# Nanobody variants against an Spx/MgsR family protein

A helical glutamate, with more glutamates, serines and leucines around it, marks the acidic site on this target, an Spx/MgsR family RNA polymerase-binding regulatory protein from a Tissierellia bacterium. The binder is a 125-residue nanobody (VHH). All structures and binding changes here are computed, and none is measured.

Target sequence: MTRLFCIDRCTTCQAAKKDLKERGVAYDSIDLKTDPPTKEELTRWIKQHPRGIAAFFNTSGILYRELDMKTKRKELSEEELVELLSSEGMLVKRPILEYQGEVIVGYKKEMYEDFFDAK

Starting nanobody: DVQLVESGGGLVNPGGSLRLSCAASGRTSIIGYMGWFRQAPGKEREFVVAINRDGNTVDAVSLEGRFTISRDNAKNTVYLQINSLRPEDTAVYYCASTVSVNAAVLRDAGRYLYWGQGTLVTVSS

A model of the two together, with the target as the first chain:
């Protein structure tokens, strides 16, 4: 129902968890490394997110740099990129909150305020 | 896109050997792993083996080392050597490729976006 995708020892993930606790929002915590989003979930989220697939890449990550994803994003189709994101959780930007079918990627206090105020 | 064409299937006696080939063409630079699956009549498609550009392999544990994959990067071709063939090895063998570089997920056929037409291997009884 409500899911938060994170990794261990992620400070932005801890900030998101604290924010959700203060709002009394229950959630299942999902480990991105072992259980990255499925291709179906990513496809759905990409369609609804204002920045599309770009929002879901951990562009500051080591794996993003090692795979030269800046170049690959220009060369690969969306389907190929979704396959990479669903198979390599360390490429995925965290945290991801799925709440009532909607998705927020990353954490800033204002983003969560705006999201939950609209509910 | 990536095109994959298998060859080398046929009829073989039990205990024999067979070598399958899969030639890749098109956007081959995007391939992370190439591999082989097989599907016997009435059964689900089964992972056999995969290999990356550097020669690192992932095998199905249940095949007892009878299946060996190799790669010729200059030809963008992978080969499947099948030894000590048994009647239960009878299947259509499919070549497949994925953009994924994660060895832990390669046994899942859903990871492979590009597939060949398949080549039939029949082991006589």
């Amino acid at each position: 129902m409500t899911r938060l995708f994170c990794i261990d020892r992620c400070t932005t993930c801890q900030a998101a968890k604290k924010d959700l606790k203060e709002r009394g929002v229950a959630y299942d915590s999902i480990d991105l490394k072992t259980d990255p989003p499925t291709k179906e979930e990513l496809t759905r989220w990409i369609k609804q997110h204002p920045r599309g697939i770009a929002a879901f890449f951990n562009t500051s990550g080591i794996l993003y740099r090692e795979l030269d994803m800046k170049t690959k994003r220009k060369e690969l189709s969306e389907e190929e990129l979704v396959e990479l994101l669903s198979s390599e959780g360390m490429l995925v930007k965290r945290p991801i909150l799925e709440y009532q079918g909607e998705v927020i990627v990353g954490y800033k206090k204002e983003m969560y305020e705006d999201f939950f105020d609209a509910k | 896109d990536v095109q994959l064409v298998e060859s080398g299937g046929g009829l073989v006696n039990p205990g024999g050997s067979l070598r399958l080939s899969c030639a890749a063409s098109g956007r081959t630079s995007i391939i992370g792993y190439m591999g082989w699956f097989r599907q016997a009549p009435g059964k689900e498609r089964e992972f056999v083996v995969a290999i990356n550009r550097d020669g690192n392999t992932v095998d199905a544990v249940s095949l007892e080392g009878r299946f060996t994959i190799s790669r010729d990067n200059a030809k963008n071709t992978v080969y499947l050597q099948i030894n000590s063939l048994r009647p239960e090895d009878t299947a259509v063998y499919y070549c497949a490729s994925t953009v994924s570089v994660n060895a832990a997920v390669l046994r899942d056929a859903g990871r492979y976006l590009y597939w060949g037409q398949g080549t039939l291997v029949t082991v006589s009884s």

Numbering runs sequentially along each chain, without an antibody scheme. That glutamate is the target's Glu83. The nanobody's CDR3 initially covers it and nearby Glu79, Glu80, Leu84, Ser86, Ser87 and Glu88, also reaching Lys39 and Leu67, while CDR1 meets Glu75, Leu76 and Glu80. Every swap is in the nanobody and is compared with the current lead, the best design so far.

1. Checked in silico, N102D looks like a large downgrade. Asn102 in CDR3 hydrogen bonds to the backbone of the target's Ser87 and, through a backbone contact, to Glu88, which it also rests against. With aspartate, the model finds no reliable binding arrangement. A negative charge beside Glu88 is probably repelled.

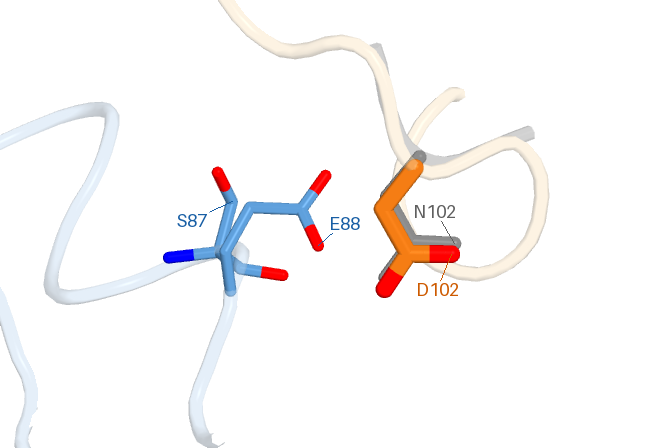
N102D near target Ser87 and Glu88, with the old side chain gray, the new one orange and target residues blue. The close-ups each come from a single predicted structure, whose polar contacts are dashed; the text follows the consensus of the predictions, so the two can differ.

2. For R111H, the predicted binding verdict is favorable, and it becomes the current lead. Arg111 in CDR3 forms a salt bridge with the target's Glu83 and hydrogen bonds to Ser86. Histidine instead hydrogen bonds to Glu83 and lies against Glu83, Ser86 and Ser87. Elsewhere, binder Thr98 and Leu113 gain contact with Glu83 and Val105 with Ser87, while Asn102 stops resting on Glu88. The compact ring may let the loop settle closer.

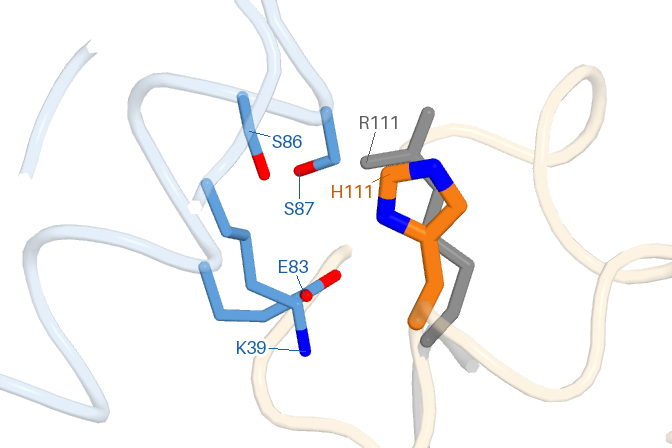
R111H with target Lys39, Glu83, Ser86 and Ser87.

3. In the modelled complex, L113K sharply reduces affinity. Leu113 in CDR3 lies across the target's Glu79, Glu80 and Glu83, and lysine leaves the placement uncertain. Although a positive charge seems suited to glutamates, this position may depend on nonpolar contact with their carbon stems.

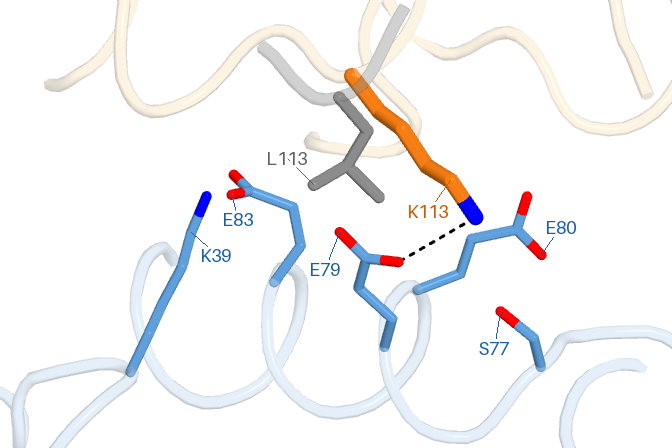
L113K with target Glu79, Glu80 and Glu83.

4. V99K is predicted to yield a much looser binder. Val99 in CDR3 nestles against the target's Glu80, Glu83 and Leu84, whereas the lysine variant has no dependable docked structure. A long, charged side chain probably fits this partly nonpolar spot poorly.

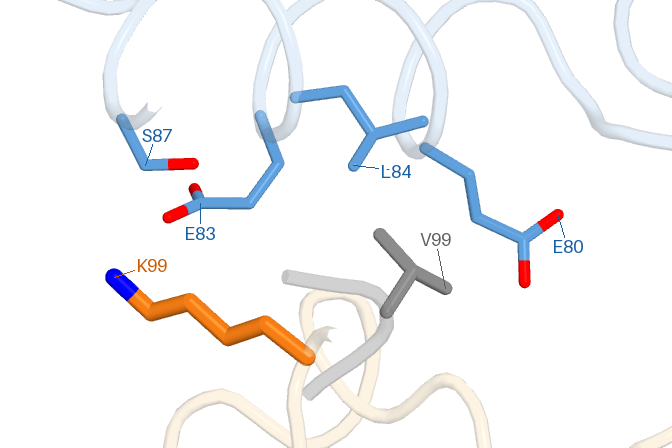
V99K with target Glu80, Glu83 and Leu84.

5. The H111S variant is computed to be a far weaker binder than the current lead. His111 hydrogen bonds to the target's Glu83 and covers Ser86 and Ser87. With serine, no convincing complex emerges. It is probably too short to do both jobs.

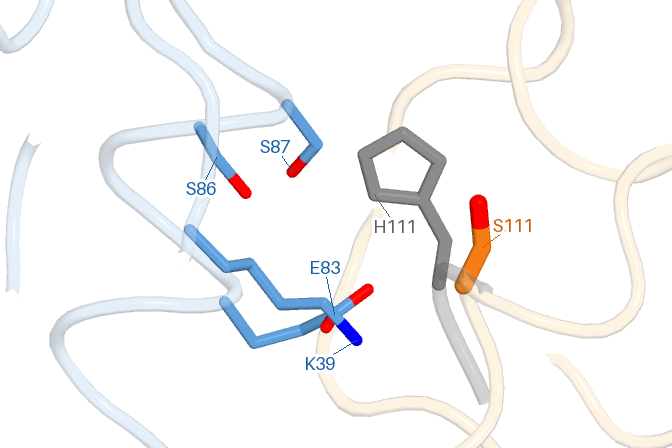
H111S with target Glu83, Ser86 and Ser87.

6. For I30Y, we'd expect stronger binding, and the swap joins R111H in the current lead. Ile30 in CDR1 touches the target's Leu76 and Glu80. Tyrosine keeps Leu76, trades Glu80 for Lys72 and Glu75, and hydrogen bonds to Glu75. A broad ring with a polar tip seems to suit this mix of greasy and charged surface.

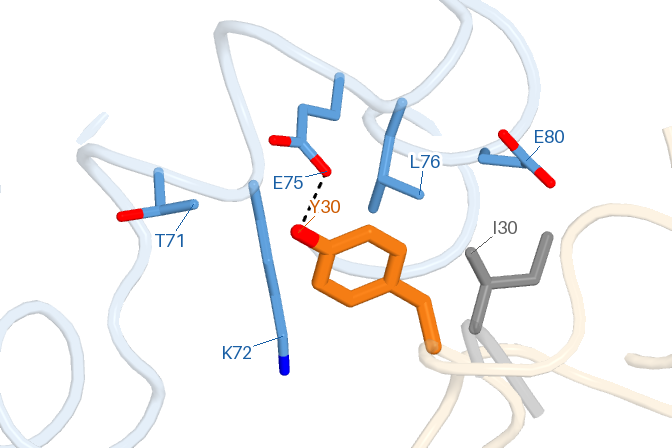
I30Y with target Lys72, Glu75, Leu76 and Glu80.

7. In silico, S100P looks like a major step down. Ser100 in CDR3 hydrogen bonds to the target's Ser87, and with proline the model cannot place the binder confidently. Proline lacks the hydroxyl and stiffens the backbone, and either could matter.

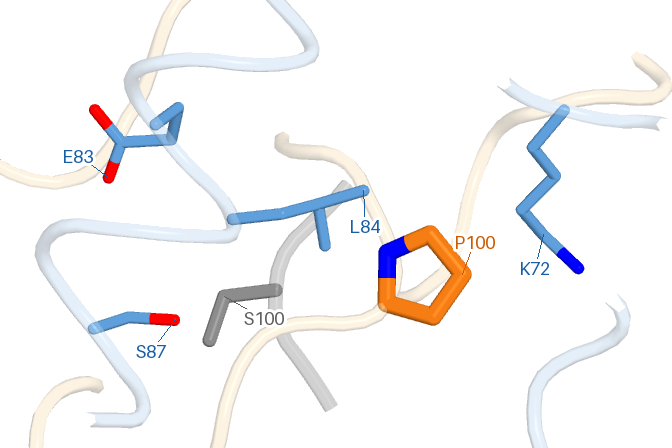
S100P with target Glu83, Leu84 and Ser87.

8. The computed verdict on V101I is neutral, so valine stays. Both side chains at this CDR3 position rest on the target's Leu67. The extra carbon finds no new partner, suggesting that valine already supplies the useful hydrophobic contact.

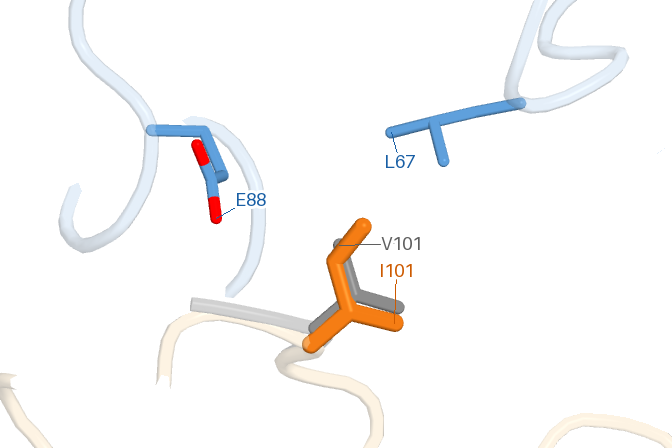
V101I with target Leu67 and Glu88.

9. Y30V reduces the modelled affinity. Tyr30 spans the target's Lys72, Glu75 and Leu76, but valine only grazes Leu76 and Glu80 and cannot make the hydrogen bond to Glu75. Binder Tyr114 also stops leaning on Glu80. Valine appears too small to cover this patch.

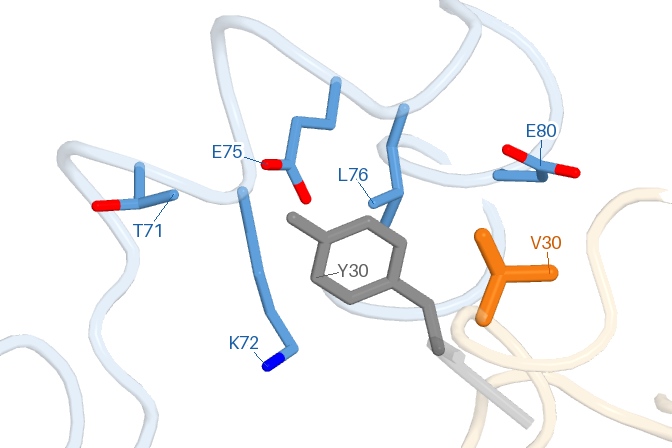
Y30V with target Lys72, Glu75, Leu76 and Glu80.

10. Applied to the current lead, Y30L gives a much looser binder in the model. Leucine still meets the target's Glu75 and Leu76, but loses Lys72 and the hydrogen bond. This again points to tyrosine's reach and hydroxyl, though the contacts do not explain why leucine fares worse than valine.

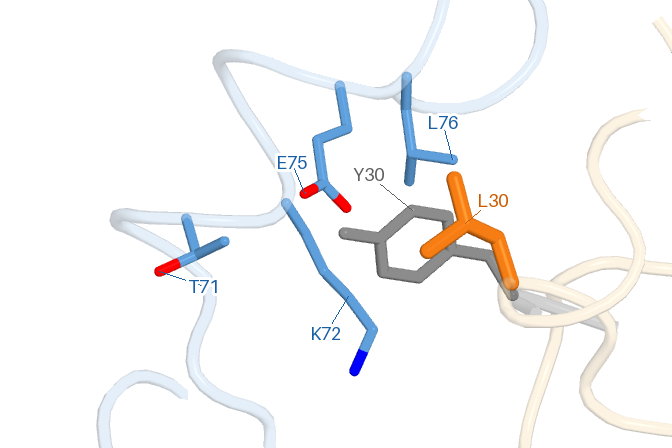
Y30L with target Lys72, Glu75 and Leu76.

11. The L113Y variant is predicted to bind far more weakly than the current lead. Leucine's fit against the target's Glu79, Glu80 and Glu83 gives way to an unresolved binding mode. The rigid ring may be too bulky here.

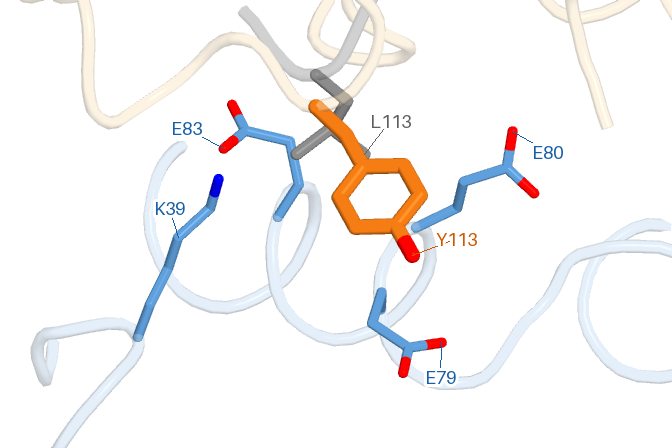
L113Y with target Glu79, Glu80 and Glu83.

12. With N102D, now on the I30Y/R111H background, we'd expect much weaker binding. Here Asn102 hydrogen bonds to the backbone of the target's Ser87, and aspartate again gives no trustworthy complex. Losing the amide donor and adding charge near Glu88 are both plausible causes.

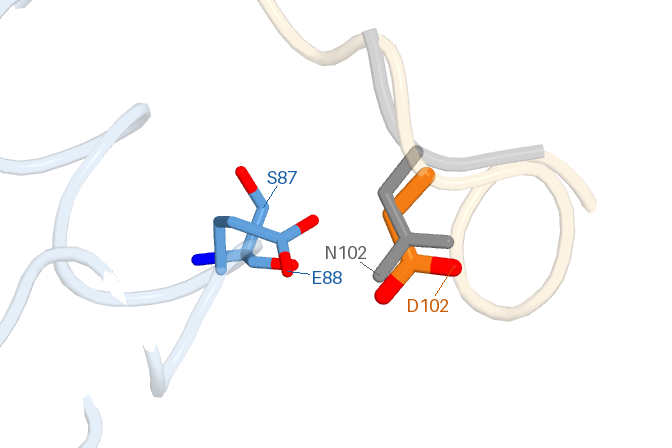
N102D laid onto the earlier design's pose, with target Ser87 and Glu88.

13. Checked computationally, L113Q looks like a downgrade. Glutamine keeps leucine's contacts with the target's Glu79 and Glu83 but loses Glu80. Binder Ser100 picks up Glu83 and Val101 picks up Glu88, while Thr98 loses its hydrogen bond to Glu83 and His111 slips off Ser87. The polar side chain seems to seat the loop less well.

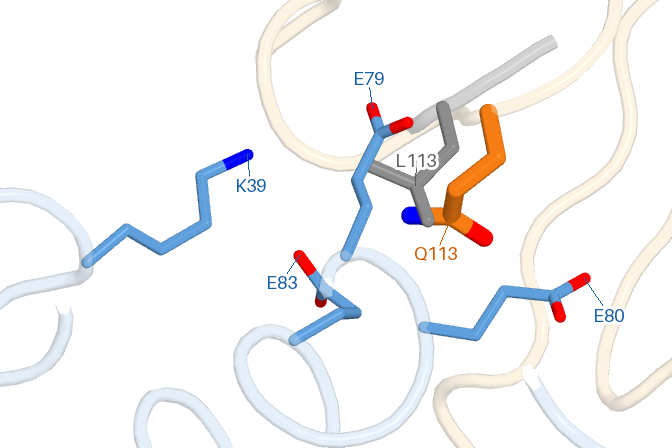
L113Q with target Glu79, Glu80 and Glu83.

14. For S100L, the predicted verdict is strongly unfavorable. Leucine presses on the target's Glu83, Leu84 and Ser87 but gives up serine's hydrogen bond to Ser87. Binder Thr98 and Val99 lose Glu83, and Val101 loses Leu67. The added bulk probably pushes its neighbors away. Taken with proline, this suggests the position needs a small hydrogen-bonding residue.

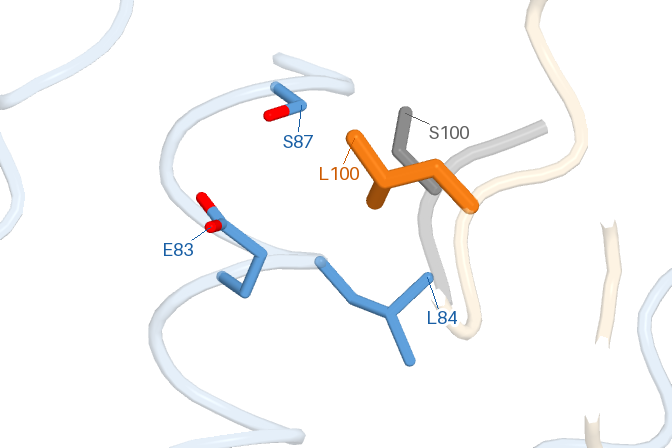
S100L with target Glu83, Leu84 and Ser87.

15. In the modelled complex, V105S lowers affinity. Valine and serine at this CDR3 position both touch the target's Ser87, so the contacts leave the drop unexplained. Valine's nonpolar bulk may help support the loop.

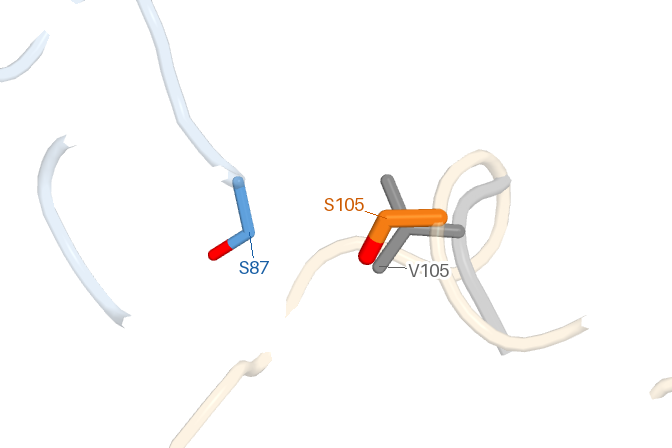
V105S with target Ser87.

16. L106M is predicted to yield a tighter binder and joins I30Y/R111H in the current lead. Neither side chain at this CDR3 position has a lasting contact with the target. Binder Ser100 gains contact with the target's Glu83, while Val105 leaves Ser87. The benefit is presumably indirect, perhaps a shift in loop shape.

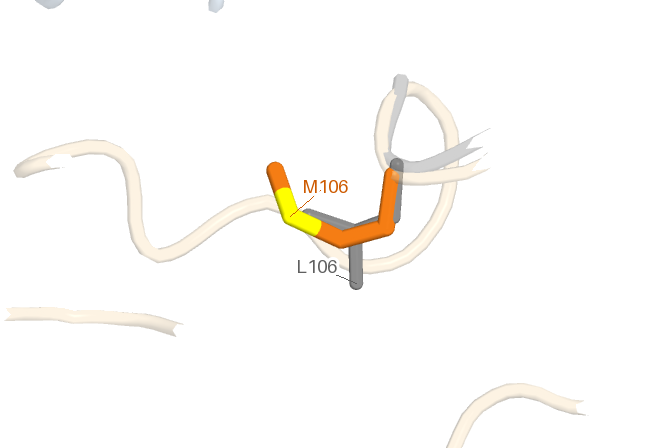
L106M, with no target residue close enough to be drawn.

17. The L113N variant is a weaker binder than the current lead in the model. Leu113 now rests on the target's Glu80 and Glu83, and asparagine keeps only Glu83. Binder Val99 gains Leu76 and Asn102 leans on Glu88, but the hydrogen bonds from Thr98 to Glu83 and from Asn102 to Glu88 disappear. As with glutamine, an amide seems a poor substitute for leucine's nonpolar shape.

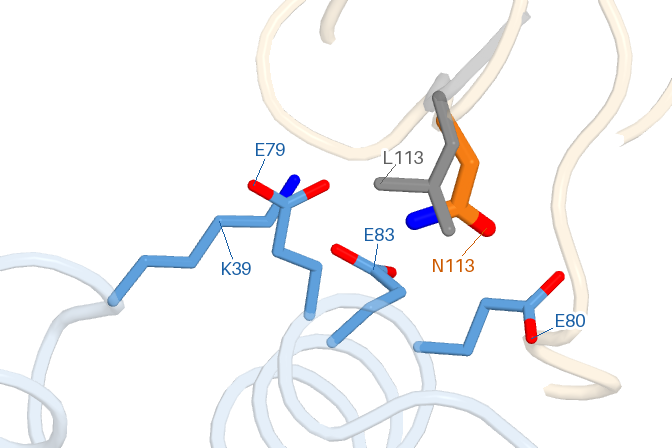
L113N with target Glu79, Glu80 and Glu83.

18. For V99L, we'd expect weaker binding than the current lead's. Leucine keeps the target's Glu80 and Leu84 but exchanges Glu83 for Leu76. Binder Ser100 also loses Glu83, and Asn102 loses its hydrogen bond to Glu88. Since lysine fails here too, valine's compact size probably matters.

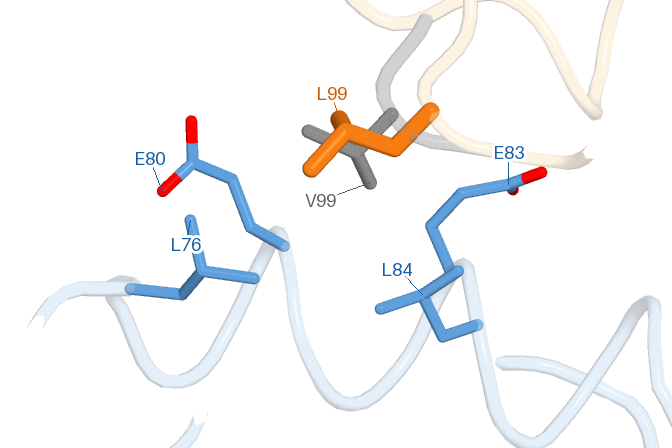
V99L with target Leu76, Glu80, Glu83 and Leu84.

The best design overall is I30Y/L106M/R111H. It is predicted to bind far better than the starting nanobody, and its interface is modelled with confidence.

Final sequence: DVQLVESGGGLVNPGGSLRLSCAASGRTSYIGYMGWFRQAPGKEREFVVAINRDGNTVDAVSLEGRFTISRDNAKNTVYLQINSLRPEDTAVYYCASTVSVNAAVMRDAGHYLYWGQGTLVTVSS

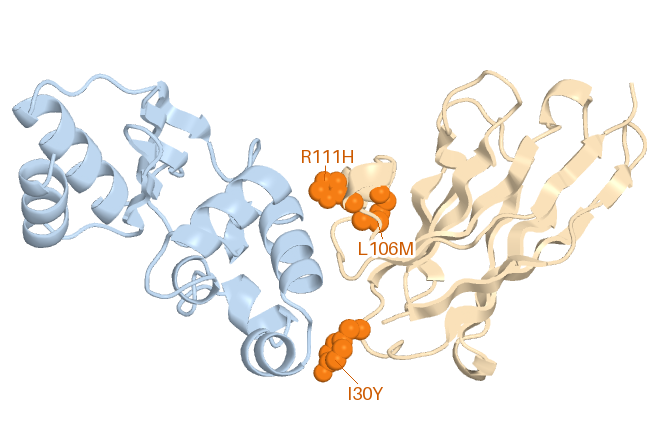
The whole final complex, with the target pale blue, the binder pale orange and the side chains that differ from the start as orange spheres.

For this target, the predictions favor close fit and hydrogen bonding around Glu83. In CDR3, that means histidine at 111, a small serine at 100 for the target's Ser87, and neutral asparagine at 102 beside Ser87 and Glu88. Compact hydrophobic residues suit the rest: valine at 99 and 105, leucine at 113, and valine or isoleucine at 101. Methionine is preferred at 106, away from the target. In CDR1, tyrosine at 30 covers the target's Lys72, Glu75 and Leu76. Untested binder residues also hold the modelled interface: Arg27 bonds to Glu75 and Glu80, Thr98 to Glu83, Tyr114 to Glu80, and the Gly110 backbone to Lys39.

The predictions argue against aspartate at 102, proline or leucine at 100, longer side chains at 99, serine at 105 or 111, aliphatic residues at 30, and polar or aromatic replacements at 113. Despite the acidic surface, lysine at 99 or 113 is strongly disfavored.